Mutations in a minibinder designed against a bacterial endo-polygalacturonase

The target was a bacterial endo-polygalacturonase, an enzyme that cleaves pectin. The site comprised strands, adjoining loops and a short helical segment. All structures and binding effects described here were predicted by computer, and none was measured at the bench.

Target sequence: MVSAAINRGDGLDDIRNITIRNIRGYCAGGHHIVRFLNASGLRIHDVLLDGLIDTSGSAKPGRAAIKIGDSNPRWGGVTPLGDTCRIVISNIMSRSQHTVLIAGSLSESIVSNVIKYDAEGPPITFESGEQNIRNVVFANLQGMPPAGE

Starting binder, of 92 residues: GFAKNLENIVVEAEPNPDLEDGETNTIVFPAVTKLNDAEDEEDNEYRVPALIIEITKEGVGVVLGAMKVTYKEYKALKTPQDVLDKFREREG

Computed backbone of the complex, before any changes:
């Protein structure tokens, strides 16, 4: 079942006040499970993502359970600071190569209660060195250490 | 027409076990809004936010996406499928 109330705004151009929860996540074709994909100058804000468990069969290169922003010139380059804000992401379990992949700037947000398993690496990864992070809390994060050490 | 904004949405989509392996049911909620007021109409840009939900037998995918399109591109966006196709094309 899909539940959505379409277009109740006052004419603002933002994507806002979105709740995504209890996702049994799987992305056919190797794409990401939840994506925040906004071109520069377009805003995504006031989003709650609460509860995602990755049901994908194996870690695939480049796949993230959650990808925030983008750095592709076709989307206007690295998502600038201020365009993605007031995002709460919590209760995430993922076996994807990246669990939370930050590819653009992010501010006034919380990322918490994140477990990465099966694929080695940290629970938070960065795609580019040009994004800015401001006023973001990262808490209760568990990565997956290398096998044997 | 399209809606003007994407807001006040709760996503509660679930996998559909009746789908075949590899089958995807895609639901698209697009919006289209003029981004600026240029002197010539052909110089306007348009904001195209979309919520894209992909449902499979195994799980669900969600995209909160927003792209800018030119006037020419905007004129070609007639249906939600057109918006989805444009997102997929630009994503690569």
């Amino acid at each position: 079942m899909v539940s959505a109330a379409i277009n109740r705004g006052d004419g603002l151009d933002d994507i806002r006040n979105i709740t995504i929860r209890n996702i049994r996540g799987y992305c056919a074709g190797g794409h990401h499970i939840v994506r925040f994909l906004n071109a520069s100058g377009l805003r995504i804000h006031d989003v709650l993502l609460d509860g995602l468990i990755d049901t994908s069969g194996s870690a695939k290169p480049g796949r993230a359970a959650i990808k925030i922003g983008d750095s592709n010139p076709r989307w206007g380059g690295v998502t600038p600071l201020g365009d993605t804000c007031r995002i709460v992401i919590s209760n995430i379990m993922s076996r994807s190569q990246h669990t939370v992949l930050i590819a653009g700037s992010l501010s006034e947000s919380i990322v918490s209660n994140v477990i990465k398993y099966d694929a080695e690496g940290p629970p938070i990864t960065f795609e580019s060195g040009e994004q800015n992070i401001r006023n973001v809390v990262f808490a209760n994060l568990q990565g997956m250490p290398p096998a044997g050490e | 027409g399209f809606a003007k904004n994407l807001e006040n949405i709760v996503v509660e989509a679930e996998p559909n076990p009746d789908l075949e392996d590899g089958e995807t049911n895609t639901i698209v909620f697009p919006a289209v809004t003029k981004l600026n007021d240029a002197e010539d109409e052909e110089d306007n840009e348009y904001r195209v936010p979309a919520l894209i939900i992909e449902i499979t037998k195994e799980g669900v995918g969600v995209v909160l996406g927003a792209m800018k399109v030119t006037y020419k591109e905007y004129k070609a966006l007639k249906t939600p499928q057109d918006v989805l196709d444009k997102f997929r094309e630009r994503e690569g």

The binder's first and fourth strands paired with the target's backbone, while its second helix lay against target Trp75. Each step mutated the best design so far, called the template.

The first step changed two binder loop residues, Leu6 to Phe and Ala13 to Leu. Leu6 had packed on target Ile15 and made backbone hydrogen bonds with Arg16, whereas Ala13 had only grazed Met1, Val2 and Ile23. Computed binding fell sharply, and the pair was discarded. The complex could not be modelled reliably. Added bulk may have caused crowding, but neither mutation could be singled out.

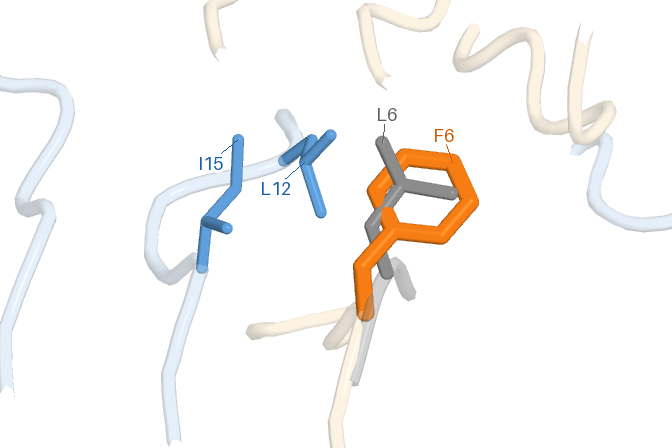
Leu6 to Phe near target Leu12 and Ile15, with the old side chain gray, the new one orange and target residues blue. Dashes in these pictures mark polar contacts in a single prediction; a bond that most other predictions lack is treated as absent in the text.

Next came Asn5 to Thr, replacing a loop residue that had packed on target Leu12 and hydrogen-bonded to its backbone. The variant outperformed the template in silico and replaced it. Thr5 gave up the hydrogen bond but packed on both Leu12 and Asp13, so its compact, branched side chain may have fitted this target loop better.

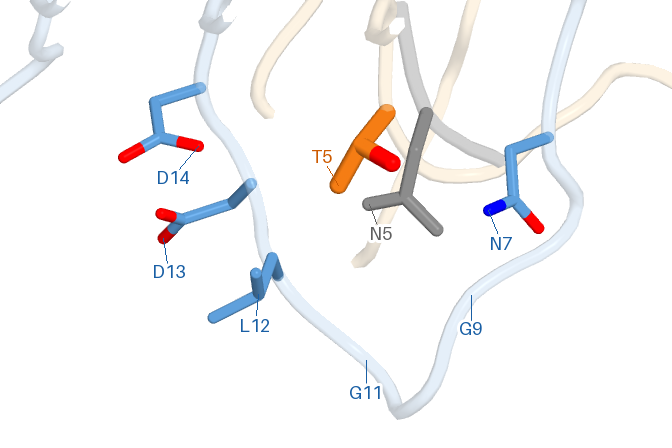
Asn5 to Thr beside the target loop containing Leu12 and Asp13.

Glu58 to Asp shortened a loop residue that had rested on target Tyr26. Computed binding went down, and Glu58 stayed. Asp58 still reached Tyr26, but binder Ala66 and Lys68 lost hydrogen bonds to target Ala39 and Ser40. Other bonds formed elsewhere, so the cause was unclear.

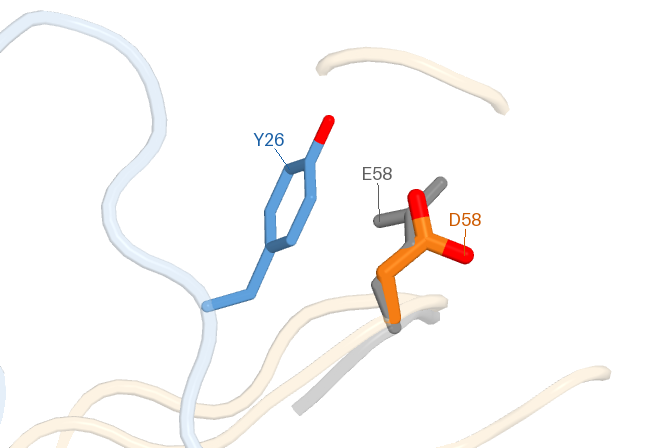
Glu58 to Asp beside target Tyr26.

The fourth strand then received Gly61 to Val and Val62 to Ile. Gly61 had scarcely met target Ile33, while Val62 had packed on Ile20 and paired with the backbone of Ile33 and Arg35. Computed binding went up, and both mutations entered the template. The binder shifted, with Val61 packing on Cys27 and Ile33, and Ile62 adding Val34 to the earlier contacts. Beta-branched side chains favor strands and these offered more nonpolar surface, which probably helped, although their contributions were not separated.

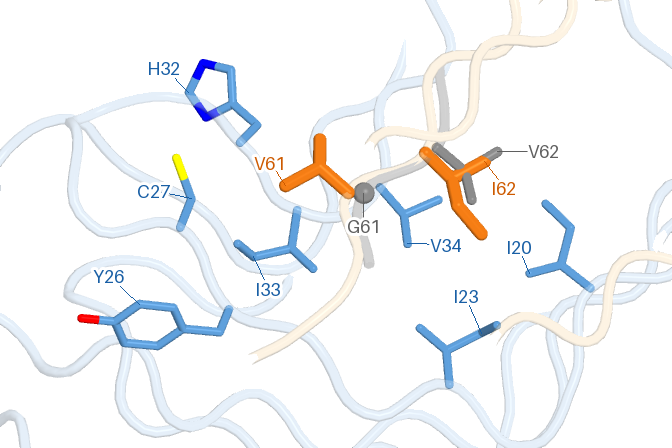
Gly61 to Val and Val62 to Ile among target Ile20, Cys27, Ile33 and Val34.

In the second helix, Glu89 to Tyr altered a residue at the very edge of target Trp75. Computed binding held level, and the template stood. Tyr89 did pack on Trp75, but this extra aromatic contact apparently added little.

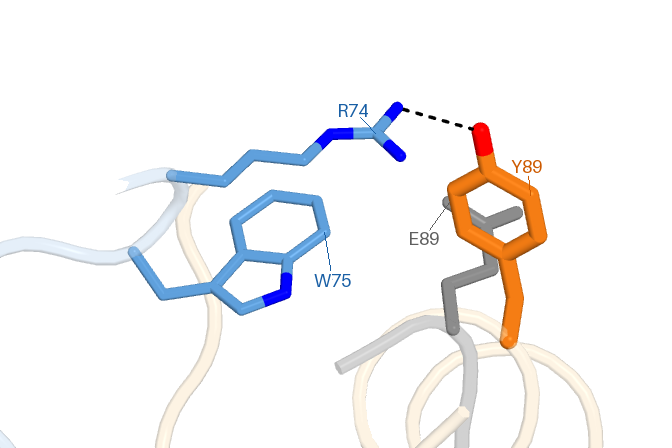
Glu89 to Tyr near target Arg74 and Trp75.

Ala3 to Leu enlarged an N-terminal residue that had brushed target Asp13. The variant performed much like the template in silico and was set aside. Leu3 found no lasting partner, suggesting that its extra carbon went unused.

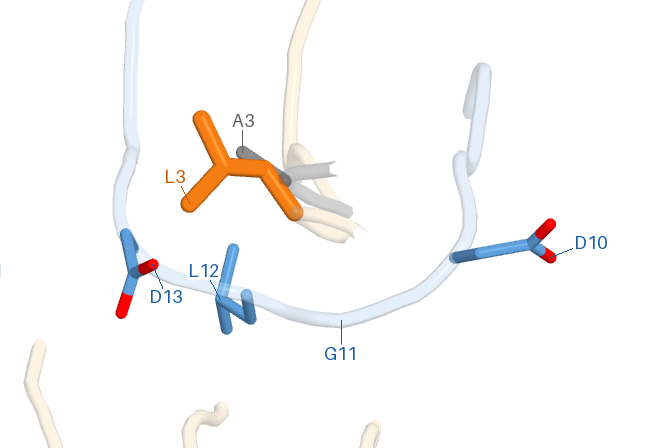
Ala3 to Leu near target Leu12 and Asp13.

Its neighbor, which had no stable contact with the target, was changed from Phe2 to Arg. Computed binding again stayed about the same, and Phe2 remained. Arg2 only skimmed target Ala5 and Asn7, neither of which could offer an opposite charge.

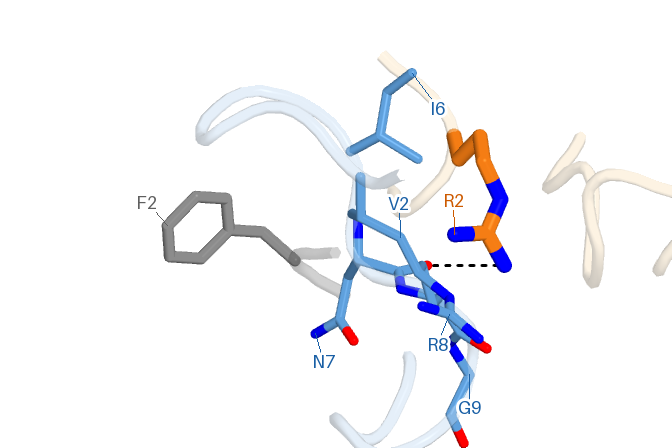
Phe2 to Arg near target Ile6 and Asn7, with the old binder laid onto the new pose.

Ala13 to Leu then returned alone, at a position now lightly touching target Asn22 and Ile23. It made no clear difference in silico and was not kept. Leu13 remained just as peripheral. This pointed to Phe6 as the likelier cause of the first step's decline, although the template had since changed.

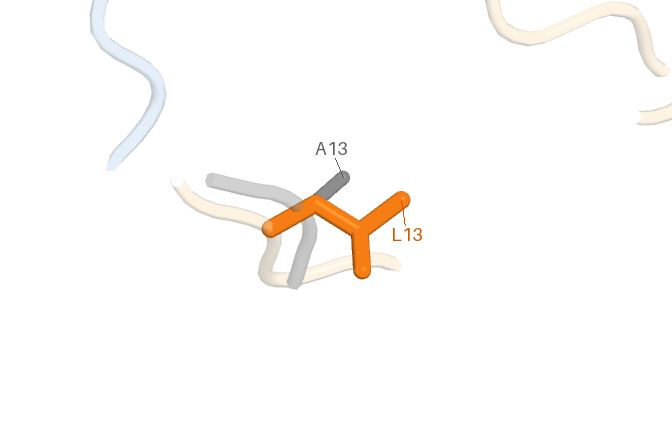
Ala13 to Leu, with no target residue close enough to be drawn.

The following step combined Phe87 to Tyr and Glu91 to Leu in the second helix. Phe87 had packed on target Leu37, and Glu91 had formed a salt bridge with Arg35. The pair neither outperformed nor underperformed the template in silico, and was dropped. The binder moved and both new side chains lay on Trp75, perhaps offsetting the lost packing and salt bridge.

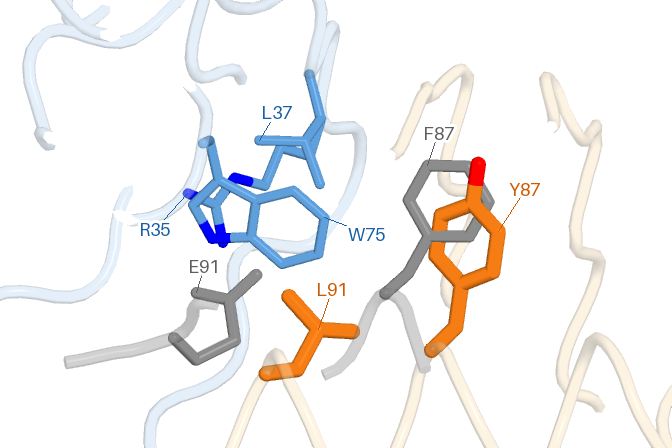
Phe87 to Tyr and Glu91 to Leu near target Arg35, Leu37 and Trp75, with the old binder laid onto the new pose.

Val10 to Tyr, in the first strand, was paired with Arg88 to Ser, in the second helix. The old residues had packed on target Thr19 and His31, respectively. Computed binding was essentially unchanged, and neither was retained. Tyr10 still lay on Thr19, Ser88 lost touch with the target, and binder Glu12 traded its Arg21 salt bridge for a hydrogen bond to Asn22. Gains and losses may have cancelled.

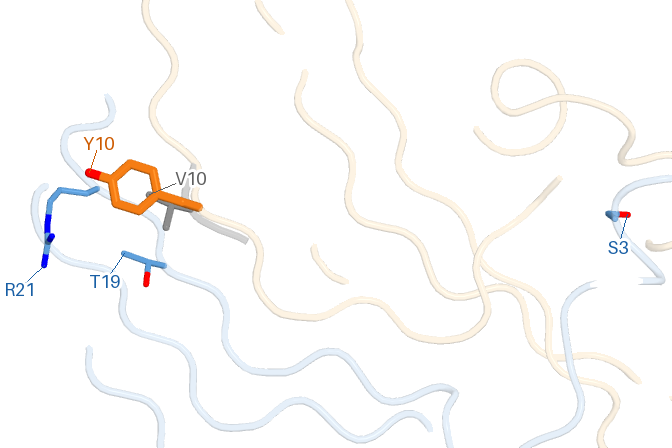
Val10 to Tyr, made together with Arg88 to Ser, near target Thr19 and Arg21.

Phe29 to Val trimmed a second-strand residue that by then had no persistent target contact. The variant matched the template in silico and was not adopted. Val29 also stayed clear of the target, so the ring seemed dispensable there.

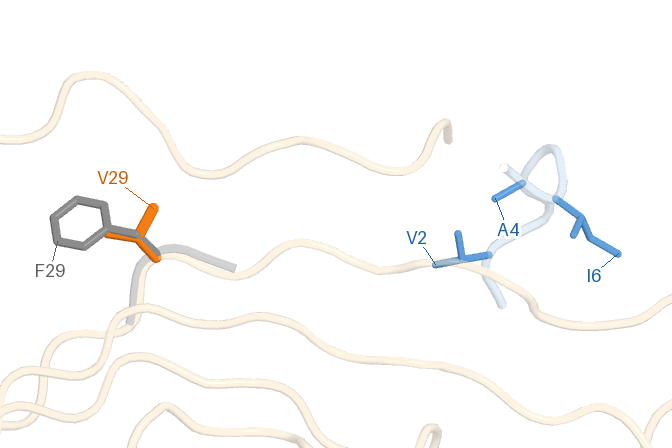
Phe29 to Val near target Val2, Ala4 and Ile6.

On the same strand, Ile27 to His replaced another residue without a steady partner. Computed binding rose, and this became the template. His27 itself only grazed target Val2, but the binder shifted, bringing its Thr33 onto Asp13 and its Arg47 onto Gly41 and Leu42. The benefit may have been indirect, though similar contacts had appeared in earlier steps without a gain.

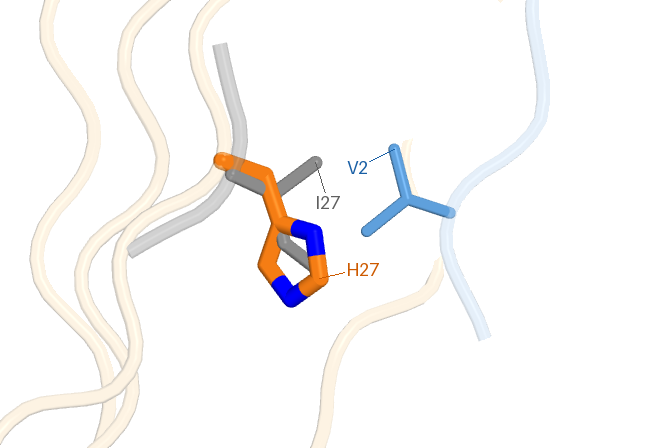
Ile27 to His near target Val2.

Glu58 to Ile revisited the residue resting on target Tyr26. Computed binding barely moved, and the template was kept. Ile58 preserved that packing, while binder Arg47 switched its salt bridge from Asp13 to Asp14. Position 58 thus appeared not to need a charge, and Glu and Ile may both have offered the ring more nonpolar surface than Asp.

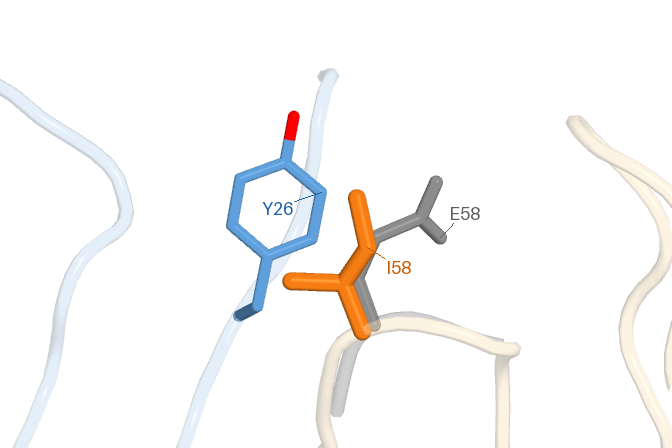
Glu58 to Ile beside target Tyr26.

Glu7 to Lys reversed the charge of a loop residue that had packed on target Arg16 and formed a salt bridge with it. The variant underperformed in silico and was rejected. The binder shifted and Lys7 still lay against Arg16, so repulsion had probably replaced attraction.

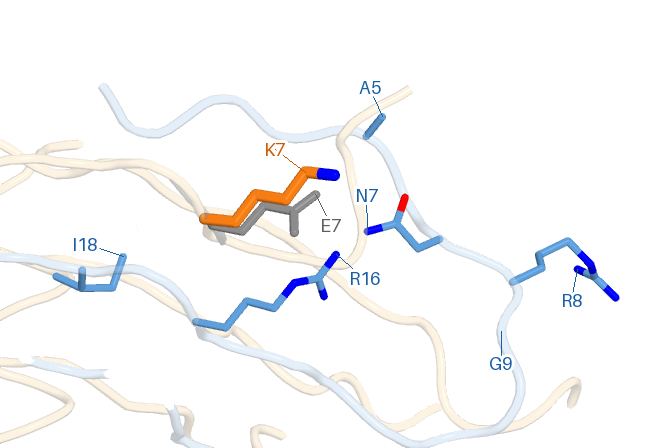
Glu7 to Lys near target Arg8 and Arg16.

Pro15 to Lys changed a loop residue that had packed on target Arg24. Computed binding dropped steeply, and Pro15 was retained. Lys15 made no stable contact, and binder Thr33 and Arg47 lost packing on Asp13 and Gly41. Proline may have held the loop in shape, whereas lysine was flexible and shared the charge of Arg24.

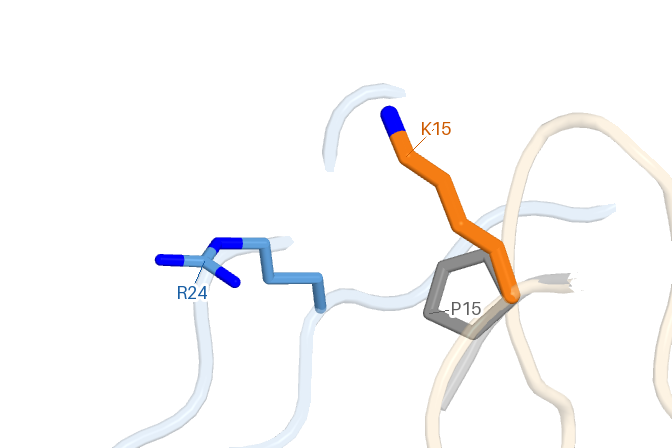
Pro15 to Lys near target Arg24.

The best design carried Asn5 to Thr, Ile27 to His, Gly61 to Val and Val62 to Ile. It far outperformed the starting binder in silico, with a confidently predicted interface.

Final sequence: GFAKTLENIVVEAEPNPDLEDGETNTHVFPAVTKLNDAEDEEDNEYRVPALIIEITKEGVVIVLGAMKVTYKEYKALKTPQDVLDKFREREG

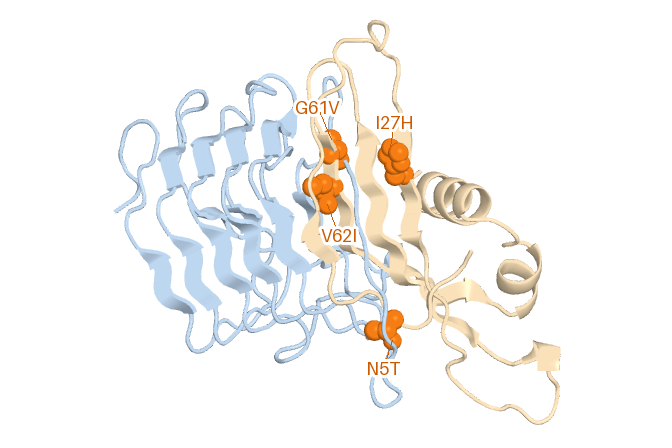
The final complex, with the target pale blue, the binder pale orange and side chains differing from the start as orange spheres.

Overall, the predictions favored a binder that paired its backbone with the target along residues 6 to 11 and 60 to 66. Aliphatic side chains suited these stretches, with Leu6 and Leu64 on target Ile15, Val61 on Ile33, and Ile62 on Ile20 and Ile23. The models also favored an acid at binder position 7 facing Arg16, proline at 15 against Arg24, threonine at 5 and, for less clear reasons, histidine at 27. Binder Arg47 paired with Asp13, and the second helix covered Trp75 while tolerating several substitutions. The changes to avoid were lysine at 7 or 15, aspartate at 58 and probably phenylalanine at 6, while extra bulk at the margins brought no predicted gain.